Designing a nanobody against a hemerythrin-like protein

The target is a hemerythrin-like domain-containing protein from a Myxococcales bacterium.

Target sequence, possibly a single domain: MGEVRDRVLAMHRELRCELAEVQRWARGAAVAPAEVPELRARLRALLLDFRVVLDAEEELLAPVLLGLDDWGPLRVLELHEQHEVQRGLVESILVRAANMGSAHALTVETDRLMLGLFRQGEEGNLREALLHDDLVLVDQSSG

Starting nanobody, numbered sequentially along the chain: EVQLVESGGGVVQPGGSLRLSCVASRITIDENPMAWYRQTPGNQRDWLATIGVLLPDSYADSVKGRFTVSRDNAKNTVYLQMNSLRPEDTALYYCRDYDEDYWGQGTLVTVSS

Predicted starting complex, target first:
């Protein structure tokens, strides 16, 4: 239970760090035209790794959520629905970015990814699942 | 057409080891996240391990410490090293590519005395 939580949190932390690094690079005033292919490749790698995180999140958390209480199926449905929204965002950015030739265009896509993934909805669902896990394991209920 | 071909499966005694390979053709996988899954009859595919591009490799709890993933980009291949095999590891093993979401046909591992 706690090990699943720690793994999911670690994956999100690594993904956030990589996204921030890509965003910082794309926004840099010194991005030369020769660097654009490498920046595009880094964004692609980040998007593909995000697909891994989305699949892992569902695969690791769903059995845990189903086993916690009678509300498990609803929590799994909500996780899946958020997963599908985020997969759609990732797919749309992959398609648009594939042939971009400018750092500015890639900056727009990197910013869209940051806003779509870390604004509130995704982290809210993950935080809810992880807090439920913590409450089960470390709950100090008034007893 | 794109193909992922798993190999290296077979029959092994409990406690034994096997090394599975997944060779890709018609795509280059060196910049793609890859994963290994397994499936027993009547069940969904279970995720086992992932080889990330930017993210570190990761493992399901049931195989952590016993299985290791790696890649050899020169051979366009990913591997699953399986040690300390148990009867419950008996399954059809698949590799997966996360770029176009391709899957192999699987290689069978049987762990029995």
């Amino acid at each position: 239970m706690g090990e699943v939580r720690d793994r999911v949190l670690a994956m999100h932390r690594e993904l956030r760090c990589e996204l921030a690094e890509v965003q910082r690079w794309a926004r840099g005033a010194a991005v030369a035209p020769a660097e654009v292919p490498e920046l595009r490749a880094r964004l692609r790698a980040l998007l593909l790794d995000f697909r891994v995180v989305l699949d892992a999140e569902e695969e690791l958390l769903a059995p845990v959520l189903l086993g916690l209480d009678d509300w498990g199926p609803l929590r799994v449905l909500e996780l899946h629905e958020q997963h599908e929204v985020q997969r759609g965002l990732v797919e749309s950015i992959l398609v648009r970015a594939a042939n971009m030739g400018s750092a500015h265009a890639l900056t727009v896509e990197t910013d869209r990814l940051m806003l779509g993934l870390f604004r509130q909805g995704e982290e809210g669902n993950l935080r809810e699942a992880l807090l439920h896990d913590d409450l089960v394991l470390v709950d100090q209920s008034s007893g | 057409e794109v193909q992922l071909v798993e190999s290296g499966g077979g029959v092994v005694q409990p406690g034994g080891s096997l090394r599975l390979s997944c060779v890709a053709s018609r795509i280059t996988i060196d910049e793609n996240p890859m994963a290994w899954y397994r499936q027993t009859p009547g069940n969904q595919r279970d995720w086992l391990a992932t080889i990330g591009v930017l993210l570190p490799d990761s493992y399901a709890d049931s195989v952590k410490g016993r299985f290791t993933v790696s890649r050899d980009n020169a051979k366009n291949t990913v591997y699953l090293q399986m040690n300390s095999l148990r009867p419950e590891d008996t399954a059809l093993y698949y590799c997966r590519d996360y770029d176009e979401d391709y899957w192999g046909q699987g290689t069978l591992v049987t762990v029995s005395s």

Every structure and every verdict on binding here comes from a computed prediction, not a measurement.

1. Binder L54, in CDR2, lies against target E18, R42, A45 and L46, while S58 only grazes target R7. What do L54->Y and S58->I do together? Result: Predicted binding is much stronger, and this design becomes the incumbent, the best so far. Y54 keeps the same partners, including a backbone hydrogen bond to target D49. I58 reaches target M11 and A56, and binder L55 gains target V52 and V53, although two hydrogen bonds to target R44 disappear. The added nonpolar packing probably outweighs that loss.

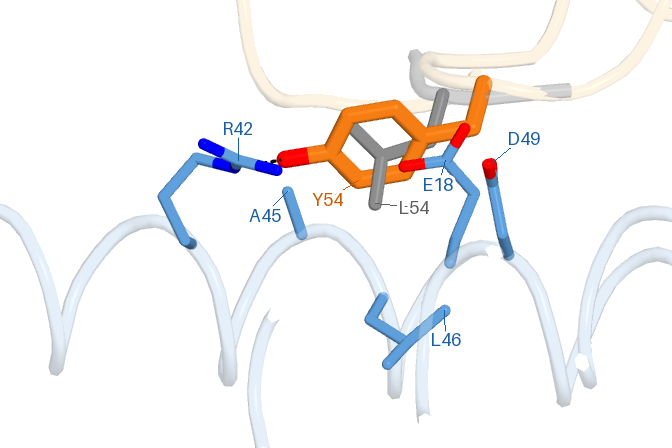
L54->Y beside target E18, R42, A45, L46 and D49, with the old side chain gray, the new one orange and target residues blue. Only one of the repeated predictions is pictured each time, with dashes for its possible hydrogen bonds; the discussion ignores those that don't recur across predictions.

2. Binder G52 just brushes target D49, and Y54 rests on the patch around target A45 and L46. How do G52->K and Y54->Q fare? Result: They leave predicted binding much weaker. The model cannot place the binder reliably, so no contacts explain why. One or both sites may dislike a polar side chain.

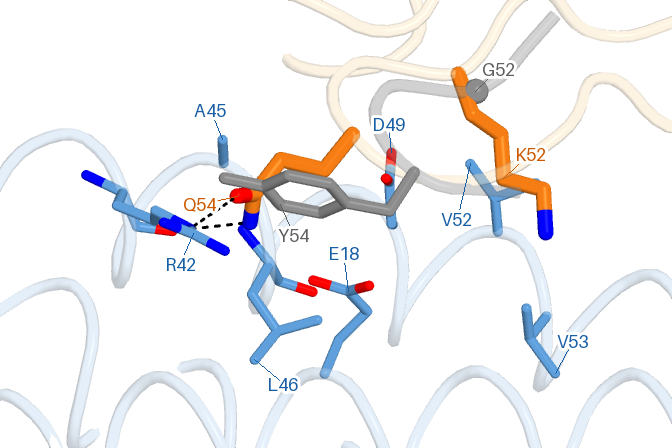
Y54->Q and G52->K near target E18, R42, L46, D49 and V52.

3. Binder E31, in CDR1, skims target A41, A45 and L48, as G52 skims target D49. What follows from E31->Y and G52->Y? Result: Predicted binding is weaker, so the incumbent stands. Y31 meets target A45, and Y52 covers target D49, V52 and V53, but binder W47, T50 and L55 each lose a contact. The ring at position 52 may displace its neighbors.

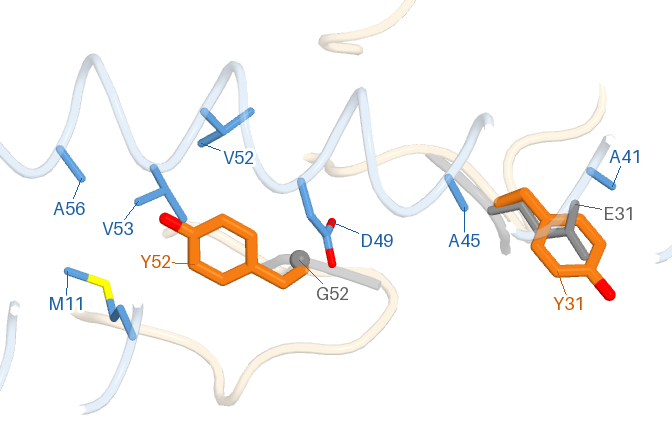
G52->Y and E31->Y with target A41, A45, D49, V52 and V53.

4. Binder L55 touches target E14, L15, D49, V52 and V53, while Y98, in CDR3, leans on target R51 and V52. What happens with L55->R and Y98->H? Result: The pair weakens predicted binding. R55 forms a salt bridge with target E14, and H98 hydrogen-bonds to target D55. However, position 55 gives up target L15 and V52, Y54 leaves target E18 and L46, and binder R96 loses its salt bridge. The new polar contacts apparently do not repay these losses.

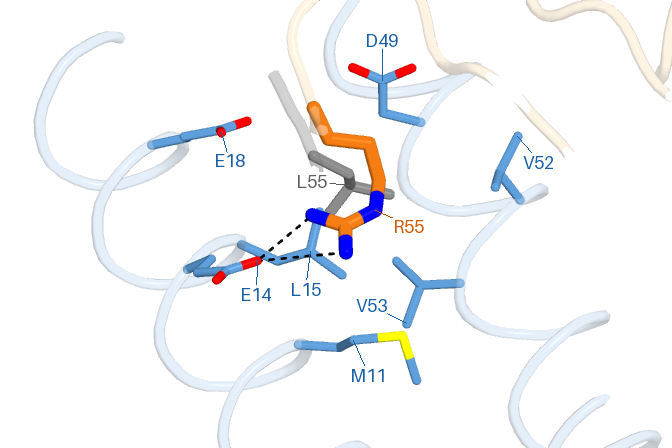
L55->R among target E14, L15, E18, D49, V52 and V53.

5. Binder P33, in CDR1, sits on target L48, D49 and V52, and L55 reaches from target L15 to V53. What comes of P33->Y with L55->K? Result: Much weaker binding is predicted, and no dependable arrangement of the complex emerges. A bulky ring replacing compact proline, or a charge replacing leucine, could each be responsible.

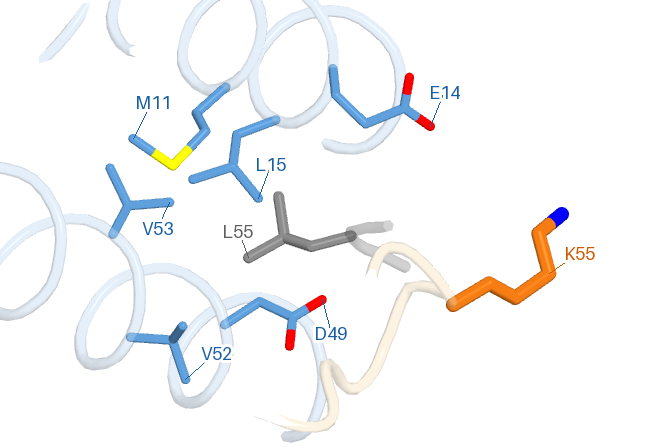
L55->K, laid onto the incumbent's pose, near target E14, L15, D49 and V53.

6. Binder P33 contacts target L48, D49 and V52, whereas E100, in CDR3, has no consistent partner. How does the design respond to P33->T and E100->W? Result: Predicted binding is far weaker, with the binder's placement too uncertain to read. Proline may help shape its loop, though the tryptophan could also be at fault.

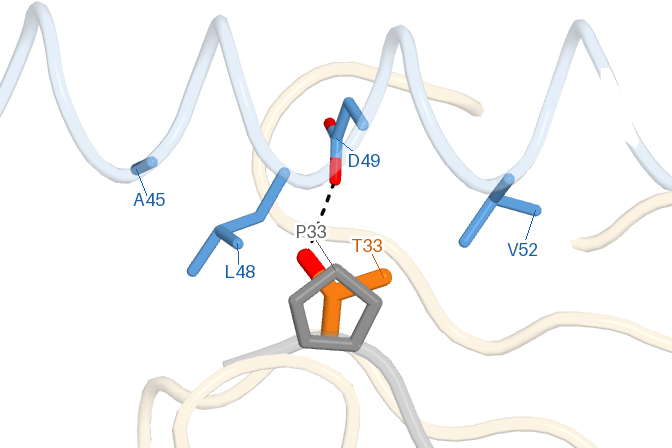
P33->T beside target A45, L48, D49 and V52.

7. Binder Y54 contacts target E18, R42, A45 and L46, and R96, in CDR3, forms a salt bridge with target D55. What do Y54->E and R96->N bring? Result: The prediction is for much weaker binding, with no trustworthy structure to inspect. Glutamate might be repelled by target E18 and D49, and neutral asparagine cannot keep a salt bridge.

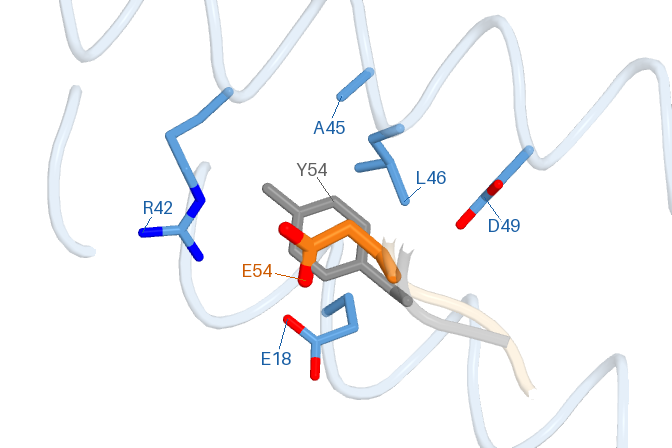
Y54->E, laid onto the incumbent's pose, near target E18, R42, A45, L46 and D49.

8. Binder G52 has no side chain to offer nearby target D49, while Y54 lies across the patch around target L46. What is the effect of G52->L and Y54->L? Result: Predicted binding is stronger, and both substitutions join I58 in the incumbent. L52 settles against target D49 and V52, and the restored L54 keeps the tyrosine's partners. Binder L55 trades target V52 and V53 for E18, and the salt bridge to target D55 is lost. Filling the space at position 52 plausibly helps, but the two effects cannot be separated.

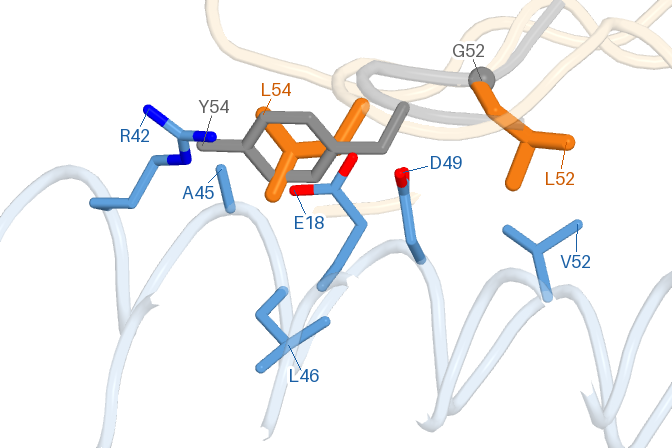
Y54->L and G52->L with target E18, R42, A45, L46, D49 and V52.

9. Binder P33 now touches target L48 and V52, and L52 touches target D49 and V52. Where do P33->H and L52->R lead? Result: Predicted binding weakens sharply. H33 hydrogen-bonds to target D49, and R52 forms salt bridges with target E14 and D49. Yet binder V53 loses both its contact with target A45 and its backbone hydrogen bond to D49. The new side chains may compete with the CDR2 backbone for that carboxylate.

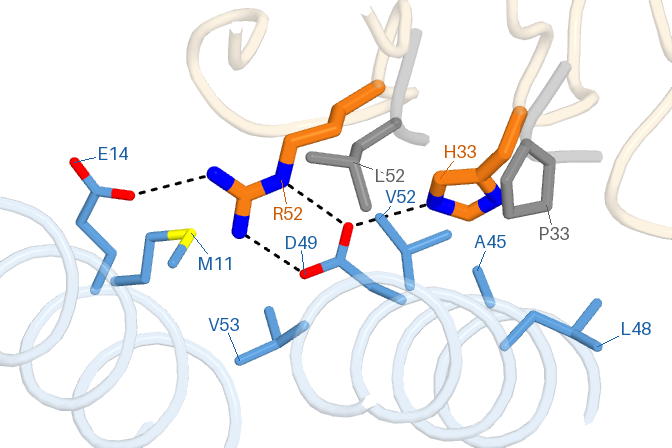
P33->H and L52->R near target E14, A45, L48, D49 and V52.

10. Binder L54 rests on target E18, R42, A45 and L46. Binder Y98 lies against target R51 and V52, hydrogen-bonding to target D55 and, through its backbone, to R51. What about L54->Y with Y98->F? Result: This variant has much weaker predicted binding. Y54 keeps the leucine's partners, but binder L55 loses target E18, and F98 retains only target V52. Either the lost hydrogen bonds or a poorer fit of tyrosine near binder L52 could account for it.

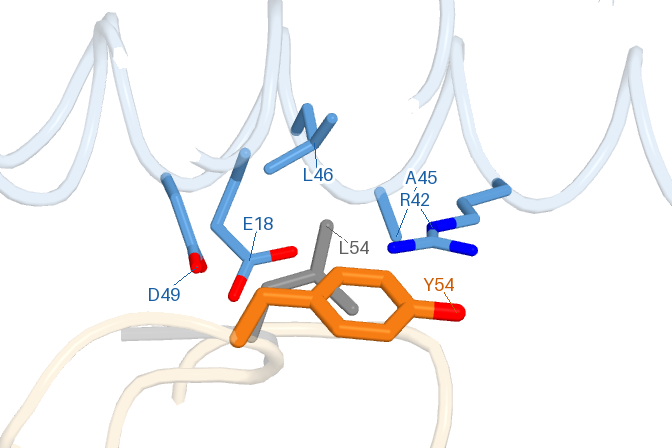
L54->Y against target E18, R42, A45, L46 and D49.

11. Binder T28, in CDR1, makes no lasting contact, while Y98 engages target R51, V52 and D55. How do T28->K and Y98->M compare with the incumbent? Result: Predicted binding is about the same, and the incumbent stays. K28 finds no regular partner. M98 loses target D55 but keeps target V52 and the backbone bond to R51. The tyrosine hydroxyl therefore seems dispensable, and its loss is unlikely to explain step 10.

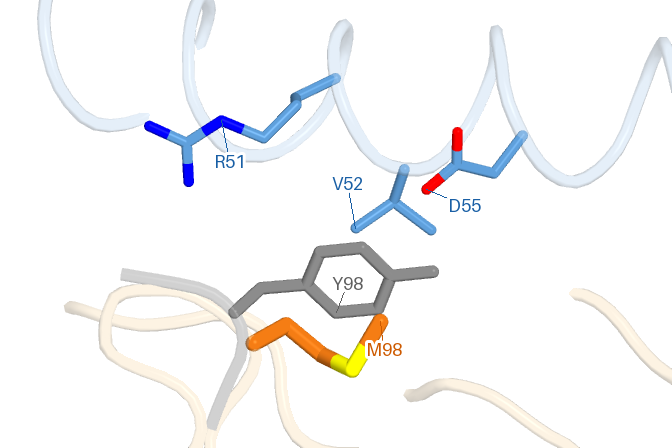
Y98->M beside target R51, V52 and D55.

12. In CDR2, binder V53 touches target A45 and bonds through its backbone to target D49, while P56 leans on target E14. What do V53->I and P56->S change? Result: Stronger predicted binding makes this the incumbent. I53 keeps those contacts and extends its packing to target L48 and D49. S56 hydrogen-bonds to target E14 through both side chain and backbone. Binder I58 gains target V53, while L54 loses target E18. Both substitutions may contribute, since isoleucine adds a carbon and serine supplies a hydroxyl and a backbone NH that proline lacks.

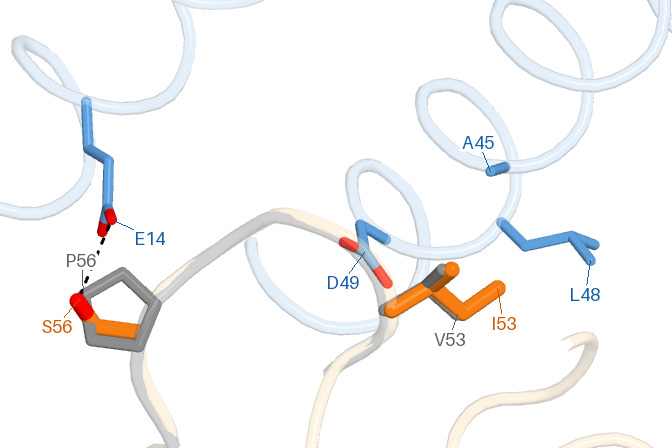
V53->I and P56->S with target E14, A45, L48 and D49.

13. Binder L52 contacts target D49 and V52, and L55 contacts target E14, L15, E18 and D49. What happens after L52->K and L55->Y? Result: Binding is predicted to be much weaker. K52 adds a salt bridge to target E14, and Y55 hydrogen-bonds to target E18. But position 55 loses target L15 and D49, including its backbone bond to the latter. As in step 9, loosening the hold on D49 probably costs more than new polar contacts return.

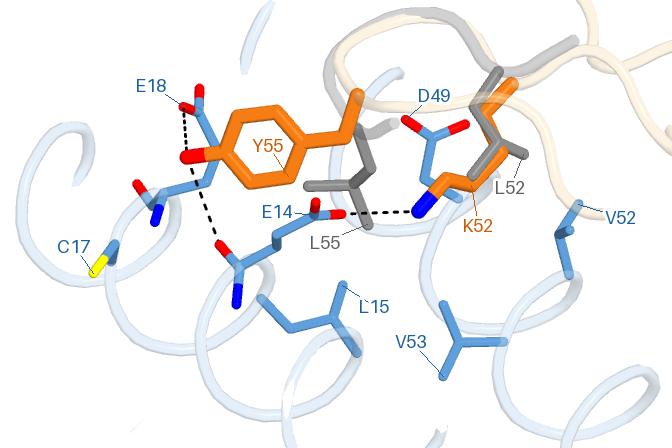
L55->Y and L52->K among target E14, L15, E18, D49 and V52.

14. Binder L52 lies on target D49 and V52, and Y59, later in CDR2, bonds through its backbone to target R7. How do L52->I and Y59->V turn out? Result: Predicted binding becomes far weaker. Both positions keep their contacts, while binder I58 loses target V53 and binder K64 gains a salt bridge with target E3. These small shifts do not explain so large a drop. Both new side chains branch next to the backbone, which might strain the loop.

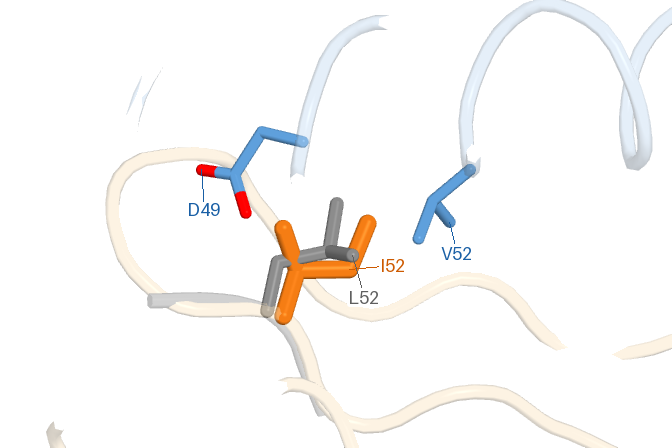
L52->I beside target D49 and V52.

15. Binder T28 has no regular partner, while Y98 now touches target V52 and D55 and hydrogen-bonds to the latter. What follows from T28->A and Y98->A? Result: Predicted binding is essentially unchanged, and neither substitution is kept. A28 makes no steady contact, and A98 only grazes target V52. Together with step 11, this suggests that the ring contributes little despite its contacts.

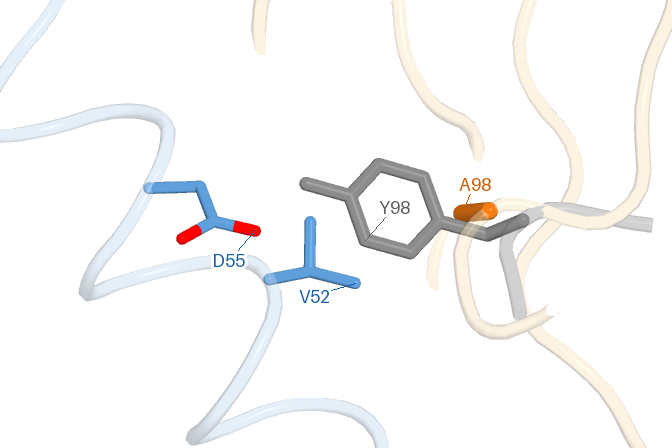
Y98->A near target V52 and D55.

The best design is the incumbent from step 12, which carries G52->L, V53->I, P56->S and S58->I. Its interface is modelled with confidence, and its predicted binding is much stronger than that of the starting nanobody.

Final sequence: EVQLVESGGGVVQPGGSLRLSCVASRITIDENPMAWYRQTPGNQRDWLATILILLSDIYADSVKGRFTVSRDNAKNTVYLQMNSLRPEDTALYYCRDYDEDYWGQGTLVTVSS

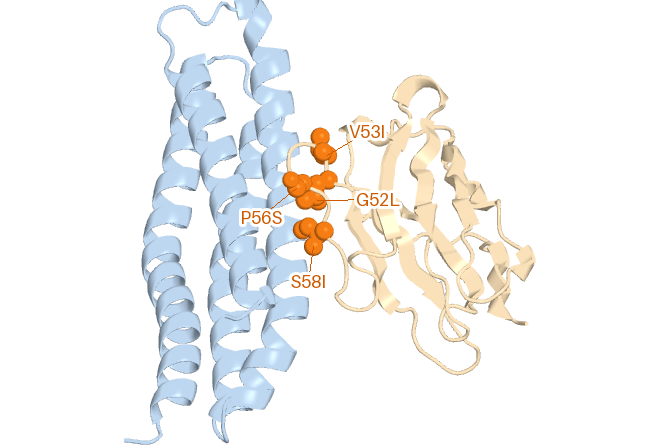
The whole final complex, with the target pale blue, the binder pale orange and the side chains that differ from the start as orange spheres.

The predictions favor a binder whose CDR2 carries the interface against the target's helices. The backbone at binder positions 53 to 55 hydrogen-bonds to target D49, and aliphatic side chains surround that anchor: L52 on target V52, I53 on target A45 and L48, L54 on target A45 and L46, and L55 on target L15. A small hydrogen-bond donor at binder position 56 suits target E14, and isoleucine at 58 suits target M11, V53 and A56. Because substitutions come in pairs, these individual preferences remain inferences.

Outside CDR2, the predictions favor keeping binder P33 against target L48 and V52, while position 28 tolerates lysine or alanine and position 98 methionine or alanine. They argue against charged residues at binder positions 52, 54 and 55, even where a salt bridge forms, and against tyrosine at 52 or 55. Even the mild-looking pair L52->I and Y59->V is costly in the model. Above all, they favor added packing that leaves the backbone bonds to target D49 intact.